# Notebook: a two-helix minibinder against a DUF3077 domain

The target is a DUF3077 domain-containing protein from Pseudomonas, and the binder is a 69-residue minibinder. The chemical problem is a mixed surface. Helices offer oily side chains, but histidine, lysine, acids and amides sit among them, and a polar loop lies alongside. A binder must cover the grease without stranding charges or leaving polar groups unsatisfied. Nothing here has been made or assayed: structures and binding outcomes alike are computed.

Target sequence: MNRLPSTETAAVPFTDGLFSVCPGADVSDALEHASNILGCMHELTITVSESERPGVEVFAIQYLNEMAKALVDSAVQGMLARGRGR

Starting binder sequence: SKEELVEKARKLIEEVNEKGKESKKVFKDADGQEAVVEAIASEKSKSSNLASTLEEIIGLLKALIAALN

The predicted pose of the binder on its target:
């Protein structure tokens, strides 16, 4: 049976190194979480456009974006490492 | 191709991240009520572009997930 091992995330620090994506998670799961986080950011963006006093929403969007970027970067690094491994 | 979807999504996420850092800095540096009001107006005018970009990234990630499974 030619079932390849699942591709796993790489460690990727973010938010000034205070957080990191843990290595060894499933890449497909990491990308699903990134997609969900981006959906939250989309809703917050609408809230900002409609709010008279947006403030915390802007900071929240930035934190969520750092998480989403790190998850995508971690998945990409995992996919690249898998392509080099045999 | 998976590689093309990945690179397009990464590029867009990077742009959102850089724009987010700029917006956060503007709000952090805003001093006084008038500066906050100006920052709010600026963020509102950018919000439709950001929302559209986020939808595009989500679509790319969903396509990539489907290709992996």
């Amino acid at each position: 049976m030619n079932r390849l091992p699942s591709t796993e995330t790489a460690a990727v620090p973010f938010t000034d190194g205070l957080f990191s994506v843990c290595p060894g998670a499933d890449v497909s799961d990491a990308l699903e979480h990134a997609s969900n986080i981006l959906g939250c950011m989309h809703e917050l963006t609408i809230t900002v456009s409609e709010s008279e006093r947006p403030g915390v929403e802007v900071f929240a969007i930035q934190y969520l974006n750092e998480m989403a970027k790190a998850l995508v970067d971690s998945a990409v690094q995992g996919m690249l490492a898998r392509g080099r491994g045999r | 191709s998976k590689e093309e979807l990945v690179e397009k999504a990464r590029k867009l996420i990077e742009e959102v991240n850089e724009k987010g850092k700029e917006s956060k800095k503007v709000f952090k540096d805003a001093d006084g009520q008038e500066a906050v009001v100006e920052a709010i107006a600026s963020e509102k005018s950018k919000s439709s572009n950001l929302a559209s970009t986020l939808e595009e990234i989500i679509g790319l990630l969903k396509a990539l997930i489907a290709a992996l499974n």

On the target, L31, L38, V58, V72 and V76 are among the oily residues; H42, Q62, N65, K69 and D73 are among the polar ones. Each round's substitutions are made on the baseline, the best design so far.

## Round 1: A51K, A67K

Both substitutions fall on binder helix 2, and each swaps a small methyl side chain for a long, charged one. The starting design has no reliably modelled placement on the target, so the old contacts of A51 and A67 cannot be read.

Introducing A51K and A67K is predicted to raise binding to the target. The pair becomes the baseline. K51 now lies against target H42, while K67 finds no lasting partner. Lysine's longer chain probably gives position 51 a reach that alanine lacks, though the two changes were not separated.

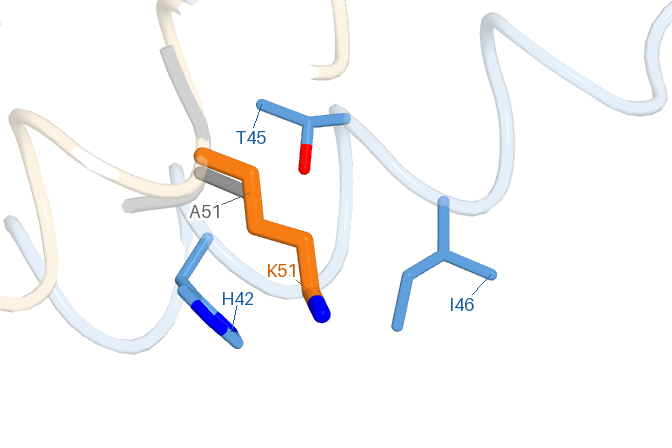
Close-up of A51K near target H42, T45 and I46, with the old side chain in gray, the new one in orange and target residues in blue. In every panel, a dashed line is a polar contact in that particular model; the description keeps to bonds found in a majority of the models.

## Round 2: V6F, I57Y

V6, on binder helix 1, rests on target V76. I57, on helix 2, covers target L38. Both substitutions replace a compact aliphatic side chain with an aromatic ring, and tyrosine adds a hydroxyl.

With V6F and I57Y, predicted binding weakens greatly, and the baseline stays. The model no longer settles on a placement, so there are no new contacts to compare. The larger rings may not fit where valine and isoleucine did, but either could be responsible.

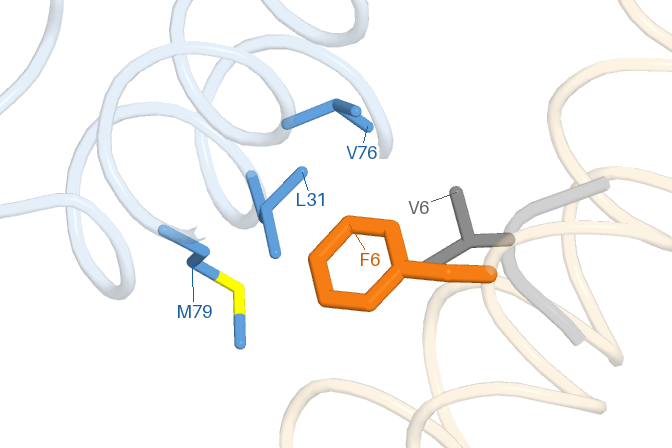
Close-up of V6F near target L31, V76 and M79.

## Round 3: K44E, L50F

Both residues are on binder helix 2. K44 sits against target S49, and its side chain hydrogen-bonds to the backbone of S51. L50 packs against target T45 and I61. The substitutions reverse a charge and turn a branched aliphatic into a ring.

K44E with L50F — predicted call: much worse. The baseline is unchanged, and the variant has no dependable pose. Glutamate's negative charge may be unwelcome near target E52, the neighbor of S51; the share owed to L50F is unknown.

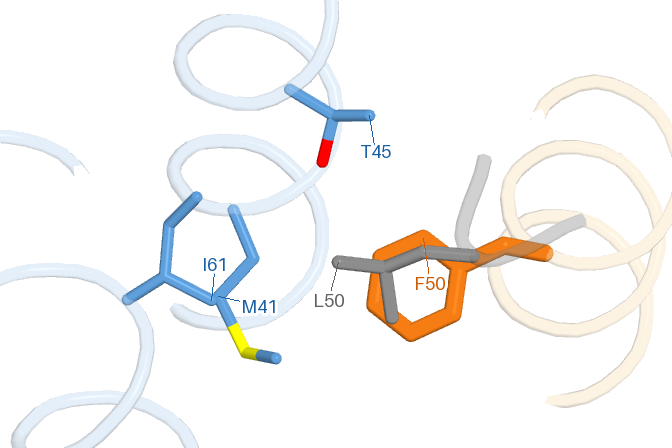
Close-up of L50F near target M41, T45 and I61.

## Round 4: V6I, N17E

Both residues are on binder helix 1. V6 again touches target V76. N17 hydrogen-bonds to target Q62 and lies along K69. One substitution adds a single carbon to an oily side chain; the other trades an amide for an acid.

Introducing V6I and N17E into the binder increases its predicted affinity for the target, and both carry forward. I6 keeps V76, and E17 keeps K69 but gives up the bond to Q62. Elsewhere, binder L68 gains target M79 and F27 loses V58. Glutamate's charge is opposite to that of K69, which may repay the lost hydrogen bond.

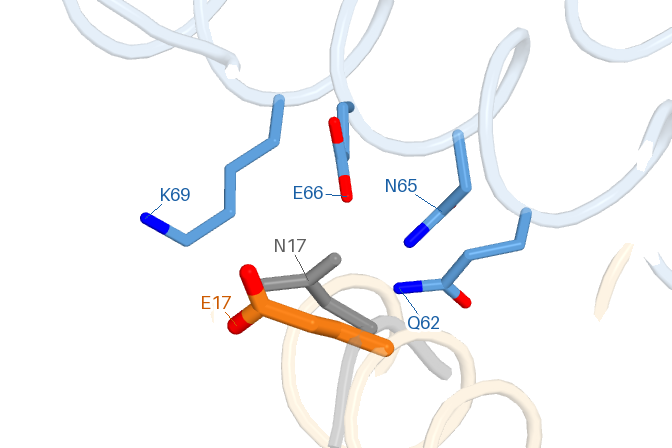
Close-up of N17E near target Q62, N65, E66 and K69.

## Round 5: E17D, I58A

E17, on binder helix 1, packs along target K69. I58, on helix 2, covers target L38. Aspartate keeps the negative charge on a shorter side chain, and alanine removes most of isoleucine's oily bulk.

The predicted binding call for E17D with I58A is a large loss, so the baseline stands. No trustworthy arrangement remains to show new contacts. Less oily surface over L38 is a plausible cause, but the shortened acid changed at the same time.

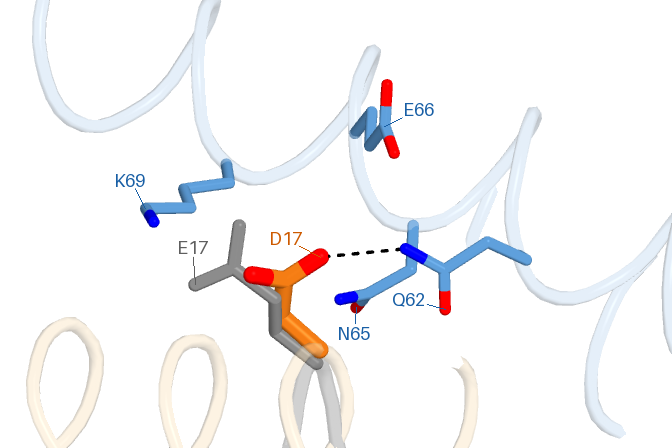
Close-up of E17D near target Q62, N65, E66 and K69.

## Round 6: E14R, K24E, F27L, N49E

Three of these are on binder helix 1. E14 only grazes target K69, K24 packs on F59 and Q62, and F27 sits against P54 and G55. N49, on helix 2, has no lasting contact.

Introducing the four together is predicted to raise binding to the target, and all four join the baseline. R14 still only grazes K69, and E49 remains without a partner. E24 stays on F59 and now hydrogen-bonds to Q62. L27 shifts to V58, while binder E43 loses its contact there. Leucine against valine is a sound oily match, but no single substitution can claim the gain.

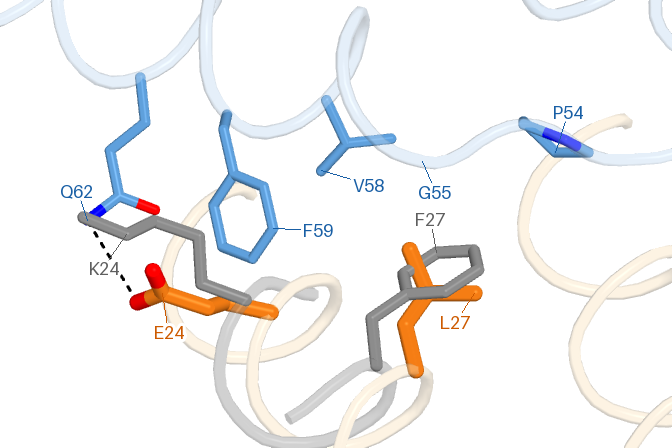
Close-up of K24E and F27L near target P54, G55, V58, F59 and Q62.

## Round 7: R10H, I13S, L54Y, E55S

On binder helix 1, R10 forms a salt bridge with target D73 and packs on V76. I13 lies on K69 and V72, and its backbone hydrogen-bonds to N65. On helix 2, L54 covers M41 and H42, and E55 hydrogen-bonds to H42.

With all four substitutions, predicted binding weakens greatly, and the baseline holds. The model finds no convincing placement. Serine is too short and polar to replace isoleucine's oily cover, one likely cost among several that cannot be told apart.

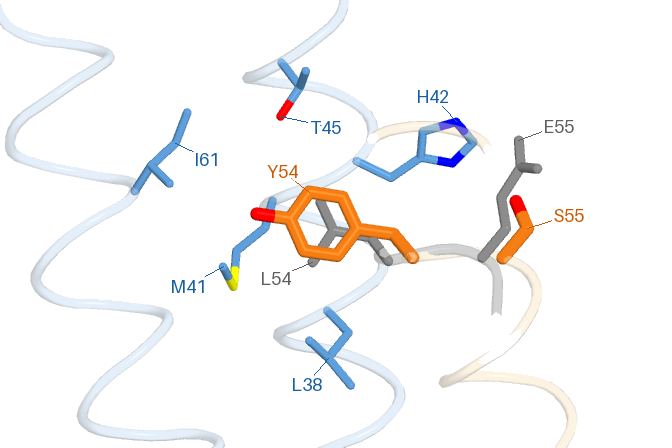
Close-up of L54Y and E55S near target L38, M41, H42, T45 and I61.

## Round 8: K51M, L54V, K62M, L68M

All four sit on binder helix 2. K51 packs on target H42 and I46, L54 on M41 and H42, and L68 on M79. K62 makes only light contact with S35. Two lysines lose their charge, L54 gets shorter, and L68 becomes a more flexible methionine.

K51M, L54V, K62M and L68M — predicted call: much worse. None is kept, and no clear pose survives. Valine's smaller side chain may cover M41 and H42 less fully, but the other three changes cloud that reading.

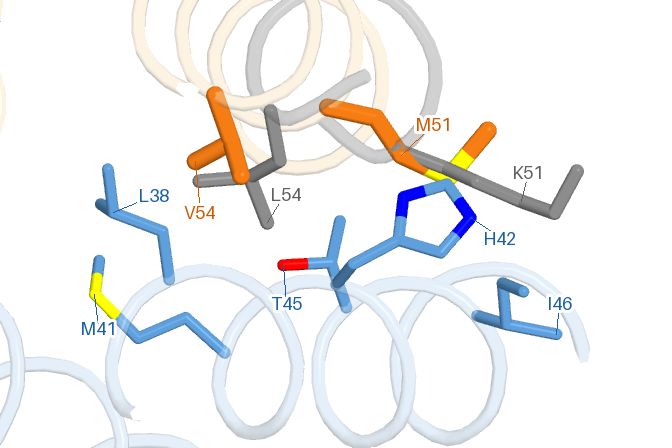
Close-up of L54V and K51M near target L38, M41, H42, T45 and I46.

## Round 9: E17D, L50F

E17D returns with a different partner. E17, on binder helix 1, still lies on target K69; L50, on helix 2, still packs on T45 and I61.

Introducing E17D and L50F into the binder greatly decreases its predicted affinity for the target. The baseline remains, but this time the pose can be read. D17 keeps K69 yet sits near target E66, a like charge. F50 keeps T45 and loses I61. Binder K51 gains T45, while the backbone bond from I13 to N65 and the packing of S47 on V48 disappear. Repulsion between D17 and E66 may contribute.

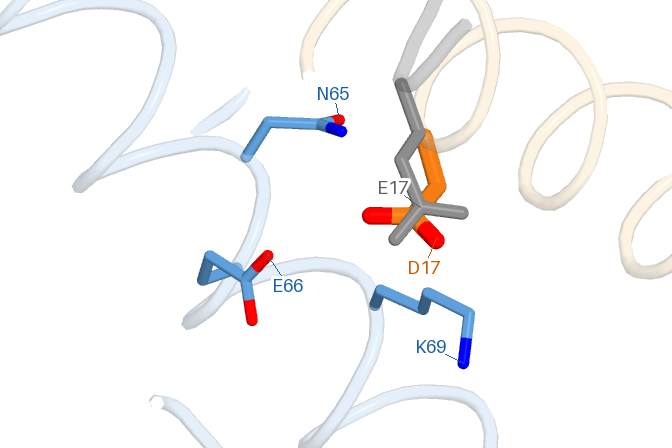
Close-up of E17D near target N65, E66 and K69.

## Round 10: I6E, R14S, I40Y, S47N

On binder helix 1, I6 packs on target V76 and R14 grazes K69. On helix 2, I40 rests on P54, and S47 packs on V48 while its side chain hydrogen-bonds to the backbone of T45.

The predicted binding call for this set is a large loss, and the baseline is retained. The placement is no longer well defined. I6E puts a charge where an oily side chain met V76, a probable penalty, though three other substitutions came with it.

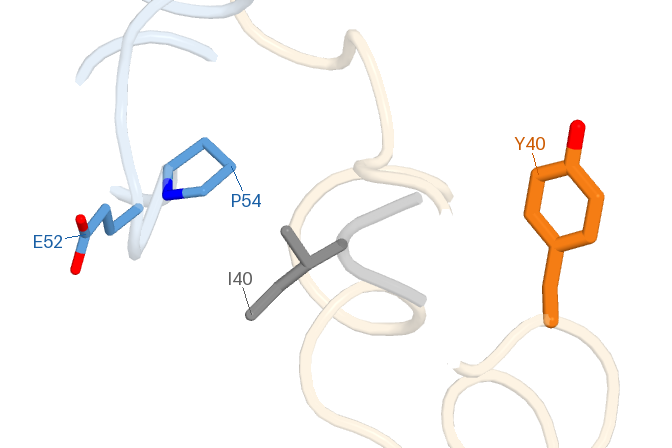
Close-up of I40Y near target E52 and P54, with the variant laid onto the earlier design's pose.

## Round 11: L27F, L64Y

L27, on binder helix 1, packs on target V58. L64, on helix 2, packs on L31. L27F restores the starting residue at that position, and L64Y brings in a larger, partly polar ring.

Introducing L27F and L64Y is predicted to lower binding to the target by a wide margin. The baseline keeps both leucines. With no firm pose, the contacts cannot assign blame; tyrosine's bulk and hydroxyl may suit the spot beside L31 poorly.

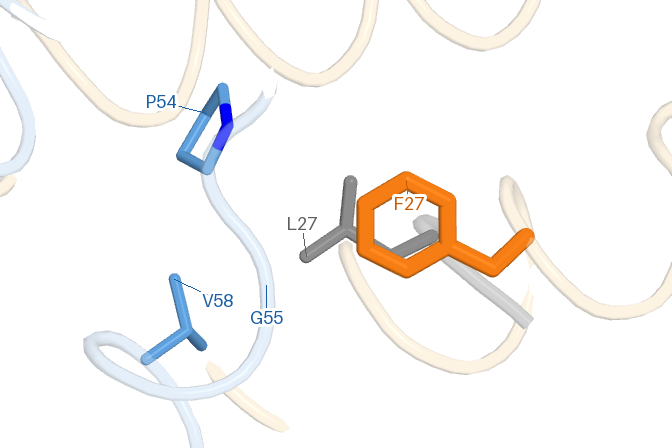
Close-up of L27F near target P54, G55 and V58, with the variant laid onto the earlier design's pose.

## Round 12: E43A, L50I

Both residues are on binder helix 2. E43 lightly touches target V48, P54 and V58. L50 packs on T45 and I61. One substitution removes a charge; the other keeps the same oily atoms but moves the branch.

With E43A and L50I, predicted binding improves greatly, and both enter the baseline. A43 keeps a light touch on V48, and I50 keeps T45 without I61. Binder I6 gains V72, K51 gains T45 and L54 gains L38; E17 loses its firm packing on K69, and K44 loses S49. Taking a charge away from valines and a proline may help, but the pair was not split.

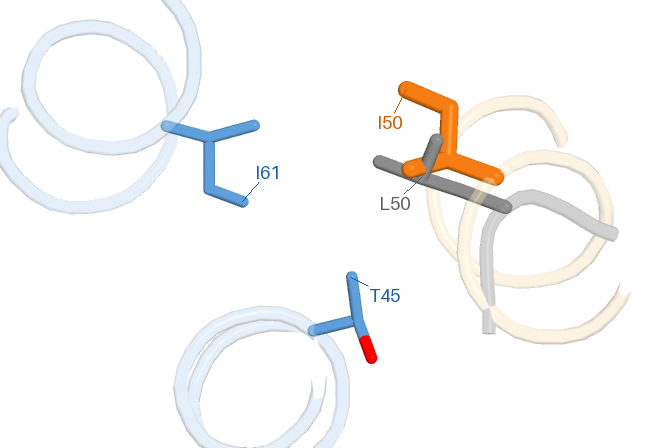
Close-up of L50I near target T45 and I61.

## Round 13: G20R, K51L

G20, on binder helix 1, lightly touches target V58 and Q62. K51, on helix 2, packs on H42, T45 and I46. The substitutions put a long charged side chain where there was none and take lysine's charge away.

G20R with K51L — predicted call: much worse. Glycine and lysine stay in the baseline. The modelled placement is lost. Arginine's bulk at a formerly bare position could intrude, but K51L may matter just as much.

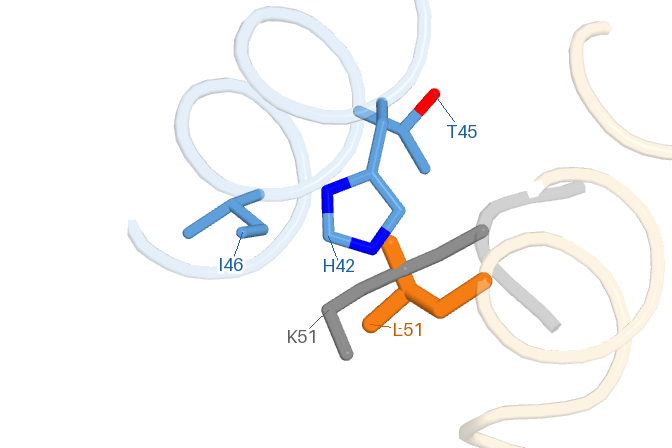
Close-up of K51L near target H42, T45 and I46.

## Round 14: S47Q, I65Y

Both are on binder helix 2. S47 packs on target V48, and its side chain hydrogen-bonds to the backbone of T45. I65 packs on L31 and E32.

Introducing S47Q and I65Y into the binder decreases its predicted affinity for the target, and neither is kept. Q47 touches V48 and V58 but no longer bonds to T45. Y65 moves to S28, leaving L31 and E32. Binder E17 gains a backbone hydrogen bond to Q62. The lost bond and the lost oily contact with L31 both fit the decline.

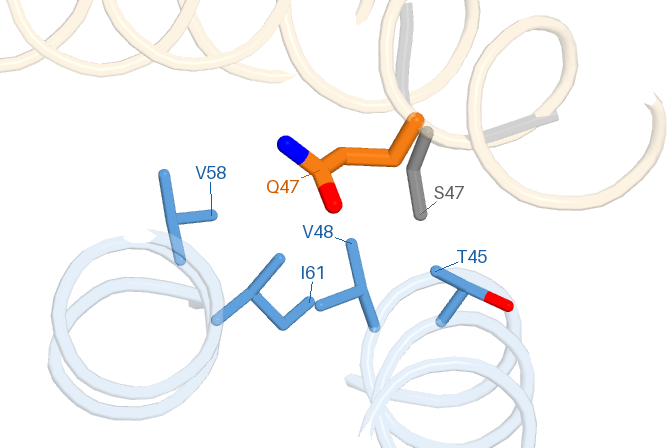
Close-up of S47Q near target T45, V48, V58 and I61.

## Round 15: E17L, L68A

E17, on binder helix 1, now lightly touches target Q62, N65 and K69. L68, on helix 2, lightly touches V27, S28, L31 and M79.

The predicted binding call for E17L with L68A is a loss, and the baseline stands. L17 packs on N65, E66 and K69, and its backbone bonds to Q62. A68 touches nothing steadily, I6 gains M79, and I13 loses its backbone bond to N65. Position 17 gains contacts, so contact alone does not explain the result; an oily leucine among polar neighbors may be a poor trade.

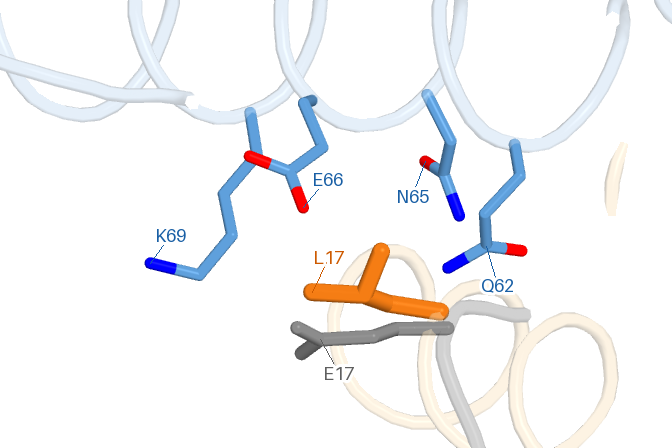
Close-up of E17L near target Q62, N65, E66 and K69.

## Round 16: E24K, L54Y

E24, on binder helix 1, lightly touches target V58, F59 and Q62. L54, on helix 2, packs on L38, M41 and H42. E24K restores the starting lysine, and L54Y puts a ring in the oily contact.

Introducing E24K and L54Y is predicted to lower binding to the target by a wide margin, so neither is adopted. No reliable pose remains. Tyrosine may be too large for leucine's place, but the charge reversal at position 24 is an equal suspect.

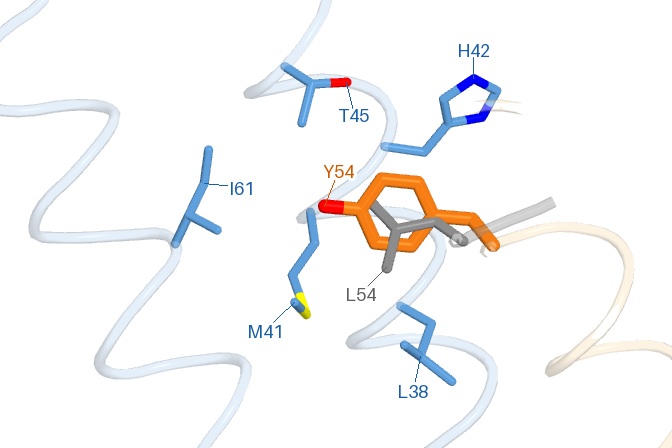
Close-up of L54Y near target L38, M41, H42, T45 and I61.

## The design that stands

The round 12 baseline is the overall best, predicted to bind far better than the starting design and with a confidently modelled interface.

Final binder sequence: SKEELIEKARKLIREVEEKGKESEKVLKDADGQEAVVEAIASAKSKSSEIKSTLEEIIGLLKALIAKLN

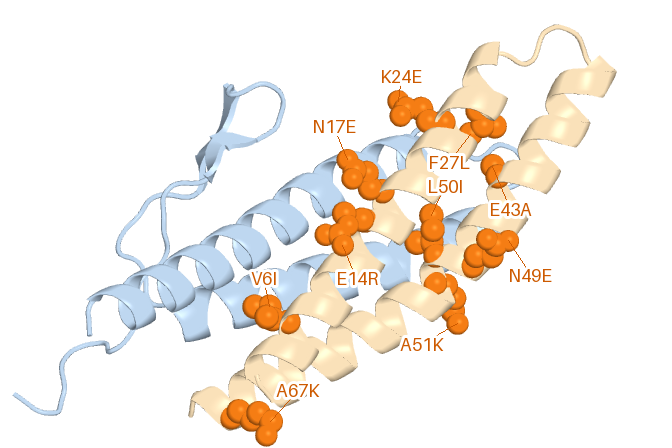
The whole final complex, with the target in pale blue, the binder in pale orange and the side chains that differ from the start as orange spheres.

## What this target wants from a binder

The predictions favor an aliphatic stripe framed by a few well-placed polar groups. On binder helix 1, I6 and I13 cover target V72, with I6 also on V76, and L27 meets V58. On helix 2, L54, I57 and I58 cover L38, while L64 and I65 cover L31. Aromatic replacements at 6, 27, 50, 54, 57, 64 and 65 all came in losing rounds, always with other changes. Valine at 54 and alanine at 58 fared no better, so compact but full-sized aliphatics look safest.

The polar positions need particular partners: R10 for D73, E55 for H42, K44 for the backbone of S51, and S47 for the backbone of T45. K51 suits the mixed patch of H42, T45 and I46; methionine and leucine there came with large predicted losses. Glutamate is the best-supported choice at 17, since aspartate and leucine both appeared only in losing rounds.

Avoid charge against V76, and be wary of it at position 43, near V48, P54 and V58. Most substitutions were tested in company, so these are leads to test singly, not settled rules.